Engineer: The target is the toxin RelE: MKVREVIAYKNYFEDFLMAQPRKVQDKIFKIIEAIETLERVPSNYLKSMEGTNGLYEARIQLASNIWRVFCFFDNGKLVILLNGFQKKTQKTPKNELEKALRLMNQYYQEKSNENGN
The starting nanobody is: QVQLVESGGGMVQPGGSLRLSCAASGFTFSLYYMSWVRRAPGKGPEWVSTIALSGSYIYYADSVKGRFTISRDNAKNTLYLQMNSLKPEDTALYYCARARYSSTDPGGFDYWGQGTQVTVSS

The two are predicted to dock like this:
Amino acid sequence: MKVREVIAYKNYFEDFLMAQPRKVQDKIFKIIEAIETLERVPSNYLKSMEGTNGLYEARIQLASNIWRVFCFFDNGKLVILLNGFQKKTQKTPKNELEKALRLMNQYYQEKSNENGN
Amino acid sequence: QVQLVESGGGMVQPGGSLRLSCAASGFTFSLYYMSWVRRAPGKGPEWVSTIALSGSYIYYADSVKGRFTISRDNAKNTLYLQMNSLKPEDTALYYCARARYSSTDPGGFDYWGQGTQVTVSS
């Protein structure tokens, strides 16, 4: 039973997803299903990004390889997927984080314009 | 509950066109790969086409490439199949199916519609 709705903002998540091998795609969707169905999502699946005012990372691991998908919560139980990347070092790539923050701001700006109209 | 309801089938002469629709409800349509699968009389299921989440990635079986066009409207939760230059061998029950990822194998689809009949004959 789903406790959250997960959607993608435009095609950013899909473009990342389609670049991954099938086994990685399977694992990404298992993590998304966990976000949709678990009342409490373990921090090894979904963790907040400090200093970002609401950005989260979905955490995907397959053997020694690590991927991240940035996301955020909009209005309760709605989760918005943004860009993703393969994590090649212990640090989050600055350009990927900055992209996620821009996309999150863009999402809210578009939503505010709809409500303001 | 998940529902997939196909429509738009019918009888058409060879060379004709039909547009199939599949209305989806009960799930987040935009996060599923959507496919058309057909079953001709006396035969097993044959994958026809798949369209990815946003519609940016599209795949066709060789037998329909160039004649069929898959599309989706995520705002309306609807999948489409435009079928042009129809041939008698396209006669089949056409199903809308969903999957979490791209698949041409029937075992990869976790929900199926009831199907809509397409008949191509003189």
């Amino acid at each position: 039973m789903k406790v959250r709705e997960v959607i993608a903002y435009k095609n950013y998540f899909e473009d990342f997803l389609m670049a991954q091998p099938r086994k990685v795609q399977d694992k990404i969707f298992k993590i998304i299903e966990a976000i949709e169905t678990l009342e409490r999502v373990p921090s090894n699946y979904l963790k907040s990004m400090e200093g970002t005012n609401g950005l989260y990372e979905a955490r995907i691991q397959l053997a020694s390889n690590i991927w991240r998908v940035f996301c955020f919560f909009d209005n309760g139980k709605l989760v918005i997927l943004l860009n993703g990347f393969q994590k090649k070092t212990q640090k989050t790539p600055k350009n990927e984080l900055e992209k996620a923050l821009r996309l999150m701001n863009q999402y809210y700006q578009e939503k505010s314009n709809e409500n303001g109209n | 509950q998940v529902q997939l309801v196909e429509s738009g089938g019918g009888m058409v002469q060879p060379g004709g066109s039909l547009r199939l629709s599949c209305a989806a409800s009960g799930f987040t349509f935009s996060l599923y790969y959507m496919s058309w699968v057909r079953r001709a009389p006396g035969k097993g299921p044959e994958w026809v086409s798949t369209i990815a989440l946003s519609g940016s990635y599209i795949y066709y079986a060789d037998s329909v490439k160039g004649r069929f066009t898959i599309s989706r409207d995520n705002a309306k939760n609807t999948l489409y199949l435009q079928m042009n230059s129809l041939k008698p061998e396209d006669t089949a029950l056409y199903y809308c199916a969903r999957a979490r990822y791209s698949s041409t194998d029937p075992g990869g689809f976790d929900y199926w519609g009831q199907g809509t009949q397409v008949t191509v004959s003189s």
Where do they meet?

Analyst: The binder's CDR1 lies by target residues K2 to I7, CDR2 meets helical F13, E14, D15 and M18, and CDR3 reaches R22, D26, F29 and E36. Numbering is sequential along each chain. All structures and effects here are computed, not measured.

Engineer: What does the binder mutation R100→Y do in CDR3?

Analyst: It is predicted to be deleterious. R100 rests against target F29 and forms a salt bridge with E36. The candidate has no reliable pose, so blaming the lost charge is an inference.

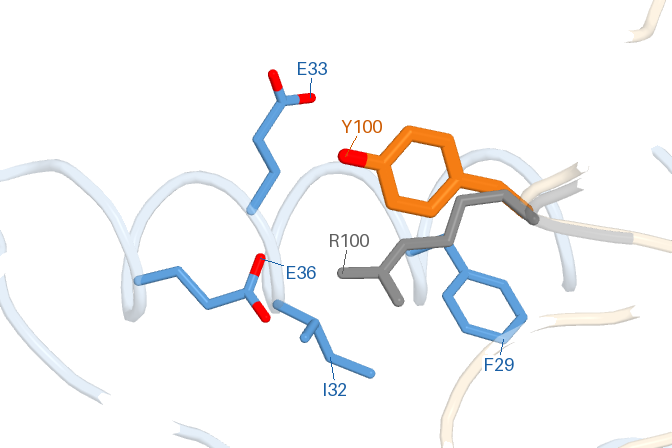
R100→Y near target F29 and E36, with the old side chain gray, the new one orange and target residues blue. Throughout, dashed lines are the polar contacts of just the one model drawn; some don't hold up in repeat predictions, and the text doesn't count them.

Engineer: And L53→K, in CDR2?

Analyst: Predicted affinity decreases. L53 lies against target F13 and E14, with a backbone hydrogen bond to E14. Lysine's placement is uncertain, but a charge probably suits the F13 ring poorly.

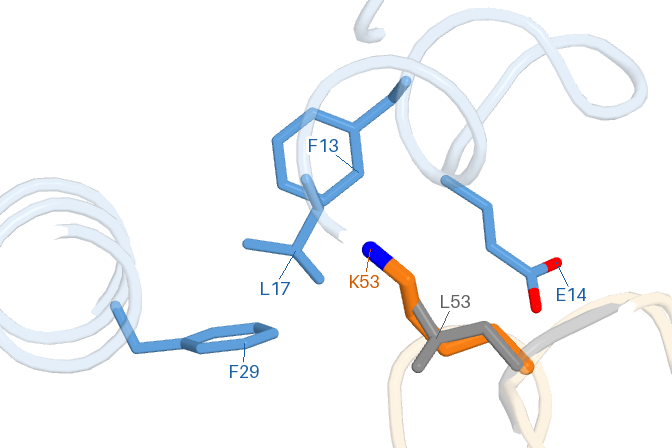
L53→K laid onto the earlier design's pose, near target F13 and E14.

Engineer: What about S54→R next door?

Analyst: It is predicted to be neutral. Arginine keeps the backbone bond to target E14 and trades serine's side-chain bond for contact with K10, including a hydrogen bond to its backbone. Binder A52 and L53 gain contact with target E14 and L17, respectively. These changes seem to cancel, and serine stays.

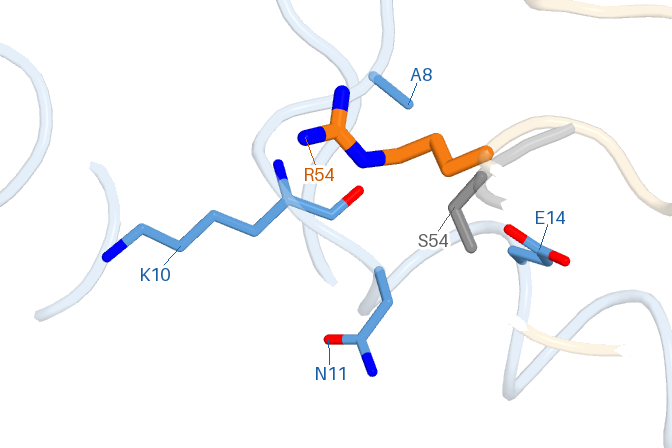
S54→R beside target K10 and E14.

Engineer: How does Y101→Q fare in CDR3?

Analyst: This candidate is predicted to bind more tightly and becomes the best design so far. Tyrosine leans on target R22 and D26. Glutamine keeps the R22 contact and hydrogen-bonds to D26, suggesting that its amide better suits this charged patch.

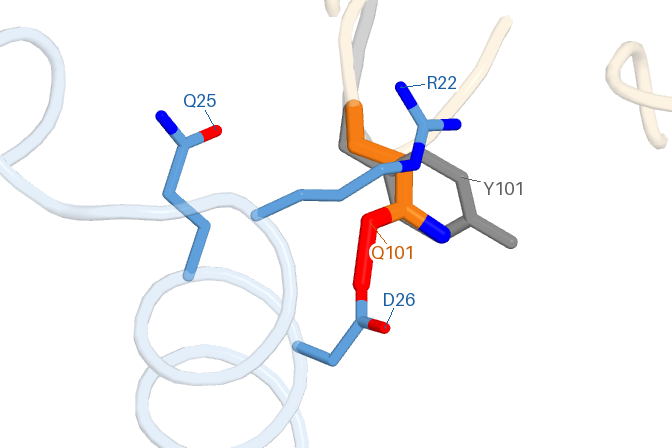
Y101→Q beside target R22 and D26.

Engineer: With Q101 in place, what does L31→F do?

Analyst: Predicted affinity decreases sharply. L31, in CDR1, nestles against hydrophobic target residues V6, I7 and F13. The candidate cannot be placed reliably, and the contacts do not explain the loss.

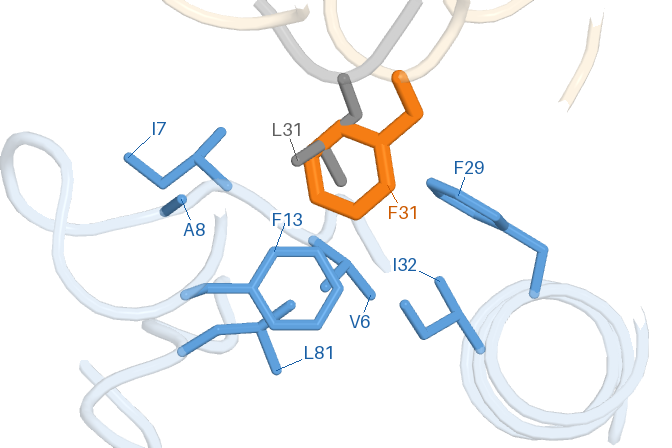
L31→F among target V6, I7 and F13.

Engineer: And L53→T?

Analyst: It is expected to be a much weaker binder. Leucine now touches target F13, E14 and L17. No dependable pose emerges, but the shorter, more polar threonine probably cannot cover that surface.

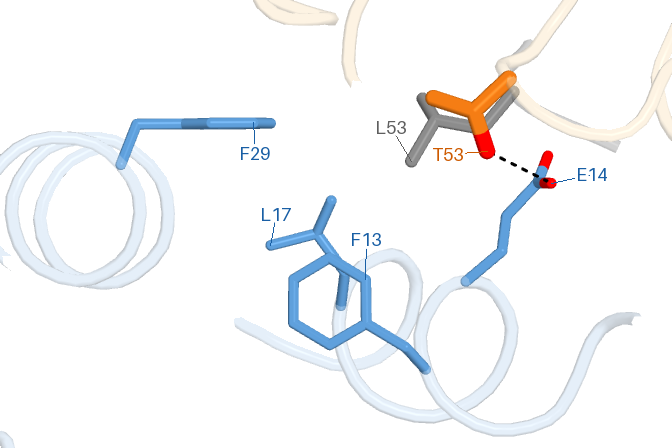
L53→T near target F13, E14 and L17.

Engineer: What comes of F27→D in CDR1?

Analyst: Predicted affinity is about unchanged. Phenylalanine only grazes target K2, whereas aspartate forms a salt bridge with it, and binder Q101 gains a hydrogen bond to target R22. Competition from water may offset these gains. F27 stays.

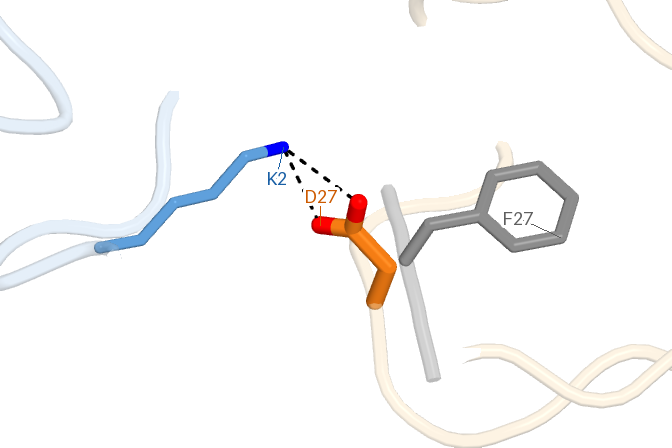
F27→D beside target K2.

Engineer: How about Y59→L in CDR2?

Analyst: It is predicted to be strongly deleterious. Y59 only brushes target M18, and the candidate's binding geometry is unresolved, so the contacts leave this large effect unexplained.

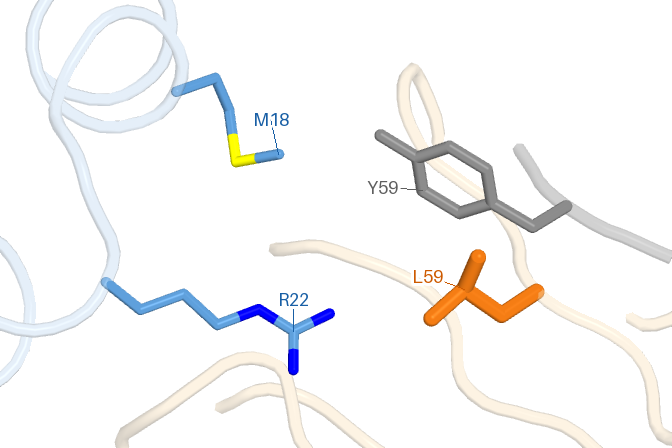
Y59→L near target M18 and R22.

Engineer: What does A52→F + R100→Y + Q101→G give?

Analyst: The candidate is predicted to bind far more weakly, and its pose is uncertain. It adds bulk in CDR2 beside target E14 and removes the side chains that bond to target E36 and D26. R100→Y is unfavorable alone in the starting design, but each mutation's share here is unknown.

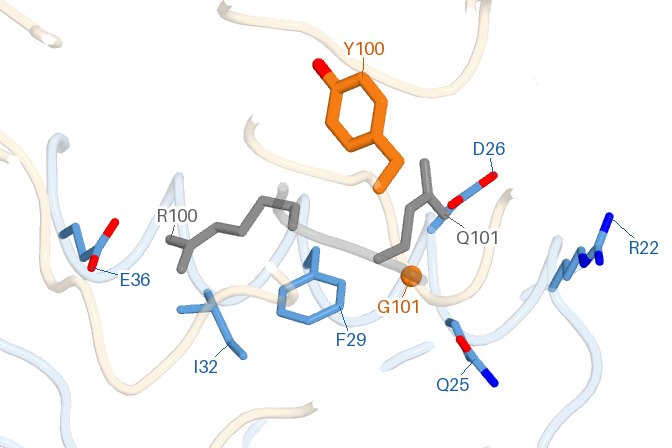
R100→Y + Q101→G near target R22, D26, F29 and E36.

Engineer: And Y33→V, in CDR1?

Analyst: Predicted affinity decreases steeply. Y33 sits against target M18. Valine may be too short to reach it, though there is no trustworthy pose to show that.

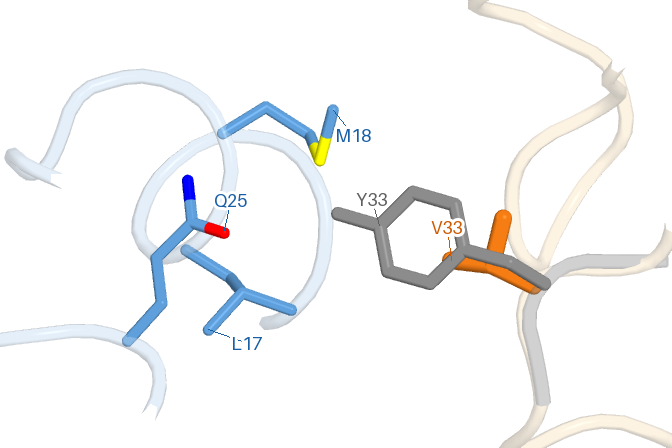
Y33→V near target L17 and M18.

Engineer: What about L53→I + S54→R + Y59→N?

Analyst: This is expected to be a far weaker binder, with no settled pose. It alters CDR2 where it meets target F13, E14, L17 and M18. Since S54→R alone is neutral in the starting design, the other two are likelier causes, but neither is isolated.

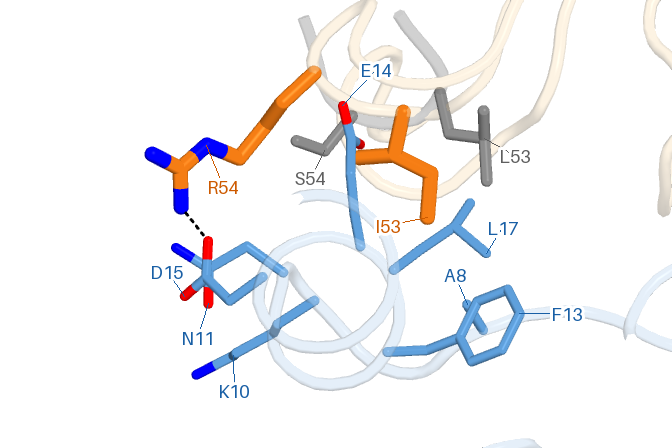
L53→I + S54→R near target K10, F13 and E14.

Engineer: And S30→F + R100→L + S102→T?

Analyst: Together they are predicted to be strongly deleterious. Beforehand, S30 in CDR1 skims target I7, R100 engages target F29 and E36, and S102 in CDR3 has a backbone bond to target R22. Leucine cannot form a salt bridge, but the new arrangement is unclear and the effects cannot be separated.

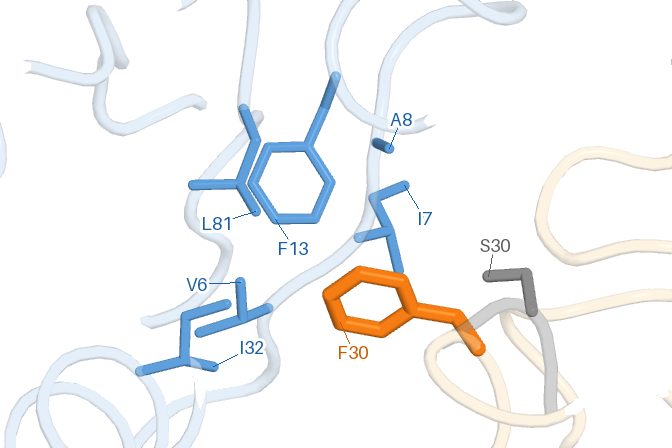
S30→F near target V6, I7 and F13.

Engineer: How does A52→S + S56→V + Q101→H fare?

Analyst: Predicted affinity increases, and all three are carried forward. In CDR2, marginal contacts give way to a hydrogen bond from S52 to target E14 and packing of V56 against target N11. H101 keeps glutamine's links to target R22 and D26 and adds packing and a hydrogen bond with Q25. These gains apparently outweigh the packing lost between binder Y33 and target M18, and between binder L53 and target F13 and E14. No single mutation can take the credit.

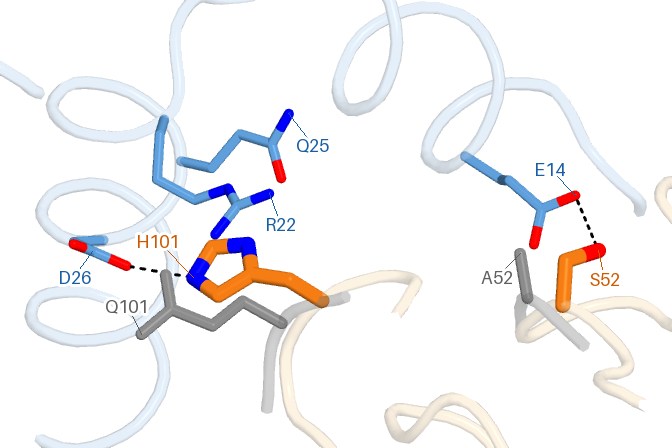
Q101→H + A52→S with target E14, R22, Q25 and D26.

Engineer: What does G108→D do in CDR3?

Analyst: It is predicted to be beneficial and joins the best design so far. Glycine has no consistent contact, while aspartate forms a salt bridge with target R22. Giving that arginine an opposite charge is the likely reason.

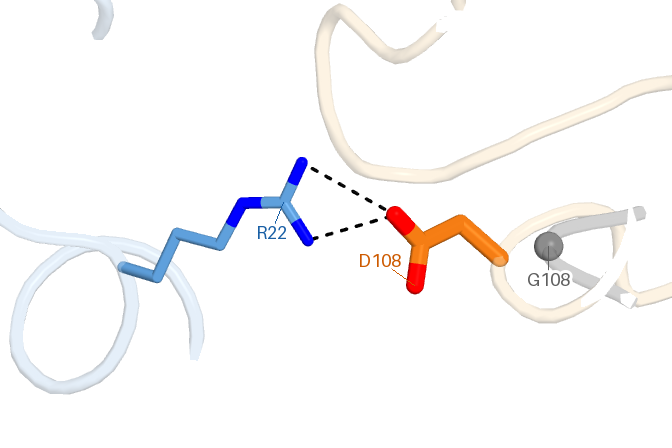
G108→D beside target R22.

Engineer: And H101→Y, the starting residue?

Analyst: The candidate is predicted to bind more weakly. Tyrosine still touches target R22 and Q25 and bonds to D26. However, the hydrogen bond to Q25 disappears, as does binder D108's salt bridge, which plausibly explains the decline.

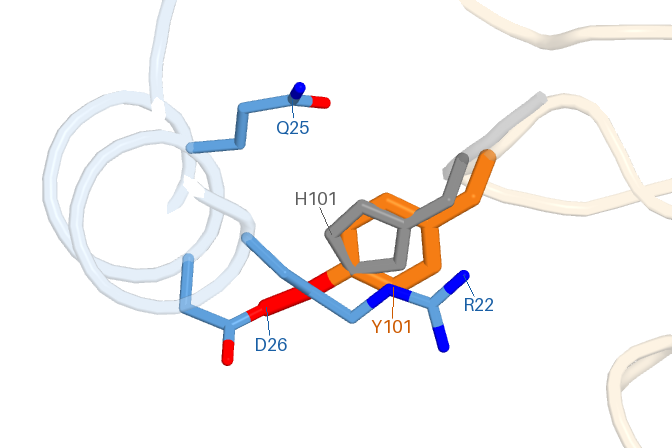
H101→Y beside target R22, Q25 and D26.

Engineer: What does L31→F do in this background?

Analyst: Here it is predicted to be neutral, so leucine stays. Leucine touches target V6 and F13, and phenylalanine also reaches I7, F29, I32 and L81, without any predicted gain. The contrast with its earlier large loss suggests that tolerance for the ring depends on the rest of the binder.

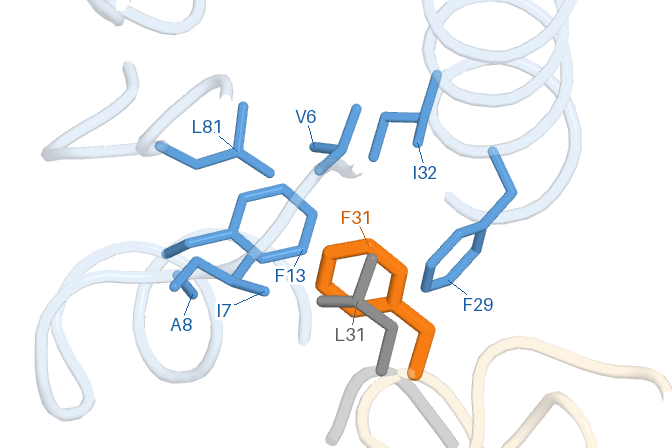
L31→F among target V6, I7, F13, F29, I32 and L81.

Engineer: How about H101→L?

Analyst: Predicted affinity decreases. Leucine lies against target R22, Q25 and F29, and binder L53 regains packing with target E14. But the hydrogen bonds to target Q25 and D26 go, along with binder D108's salt bridge. Extra packing seems a poor substitute.

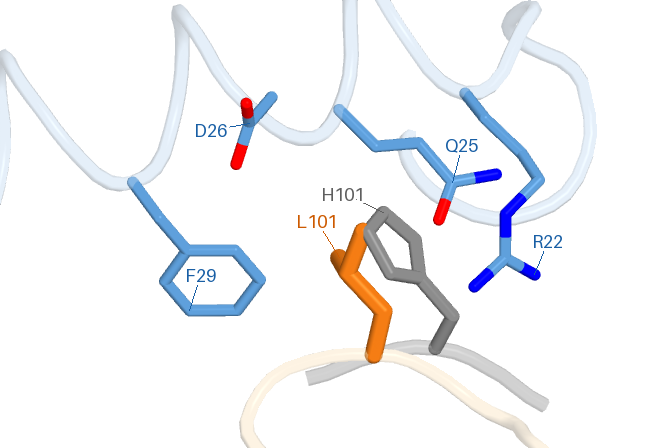
H101→L near target R22, Q25, D26 and F29.

Engineer: What comes of L53→K + Y59→F + D108→Y?

Analyst: It is expected to be a much weaker binder. It puts a charge at the position facing target F13, drops a hydroxyl near M18 and removes the acidic partner of R22. The complex cannot be modelled reliably, and any of these could contribute.

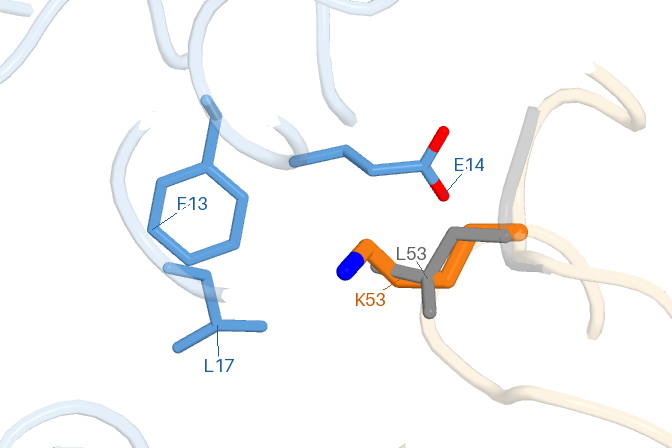
L53→K laid onto the earlier design's pose, near target F13, E14 and L17.

Engineer: And H101→N?

Analyst: It is predicted to be deleterious. Asparagine still bonds to target D26 and touches Q25, but loses the Q25 hydrogen bond and the R22 contact, perhaps through its shorter reach. Binder V56 leaves target N11, and binder D108 loses its salt bridge. New contacts from binder Y33 to target L17 and M18, and from binder L53 to L17, do not appear to compensate.

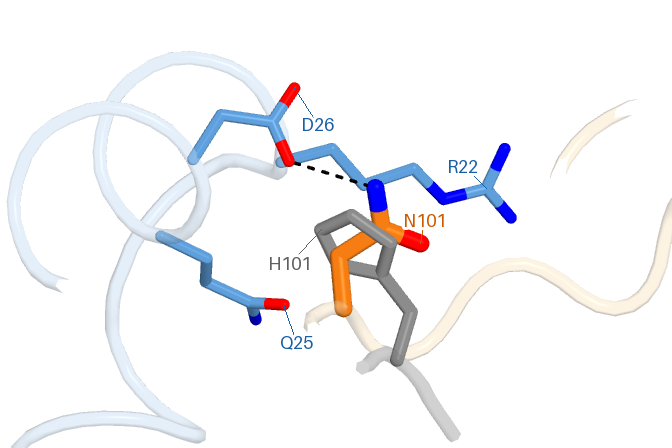
H101→N beside target R22, Q25 and D26.

Engineer: Which design is best overall?

Analyst: The one carrying A52→S + S56→V + Y101→H + G108→D: QVQLVESGGGMVQPGGSLRLSCAASGFTFSLYYMSWVRRAPGKGPEWVSTISLSGVYIYYADSVKGRFTISRDNAKNTLYLQMNSLKPEDTALYYCARARHSSTDPGDFDYWGQGTQVTVSS
It is predicted to bind far more tightly than the start, with moderate confidence in the modelled interface.

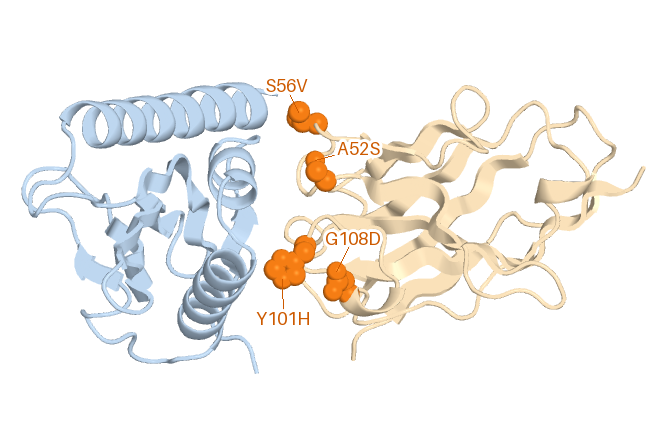
The final complex, with the target pale blue, the binder pale orange and side chains that differ from the start as orange spheres.

Engineer: So what does this target want from a binder?

Analyst: Around target R22, Q25 and D26, the predictions favor a hydrogen-bonding histidine at binder position 101 and an acidic side chain at 108. Tyrosine, leucine and asparagine at 101 each lose both the Q25 hydrogen bond and the R22 salt bridge. In CDR2, the favored design offers target E14 small hydroxyl side chains at 52 and 54, sets V56 against target N11, and has Y57 covering target E14 and M18 while bonding to D15. In CDR1, T28 bonds to target K2.

Against target F13, the predictions favor the binder's hydrophobic L31 and L53. Avoid lysine or threonine at 53, and expect phenylalanine at 31 to be neutral at best. They also favor keeping binder R100 against target F29, although its E36 salt bridge is absent from the final model. Avoid shrinking binder Y33 or Y59 to aliphatic residues too, since the predicted cost is large despite their modest contacts.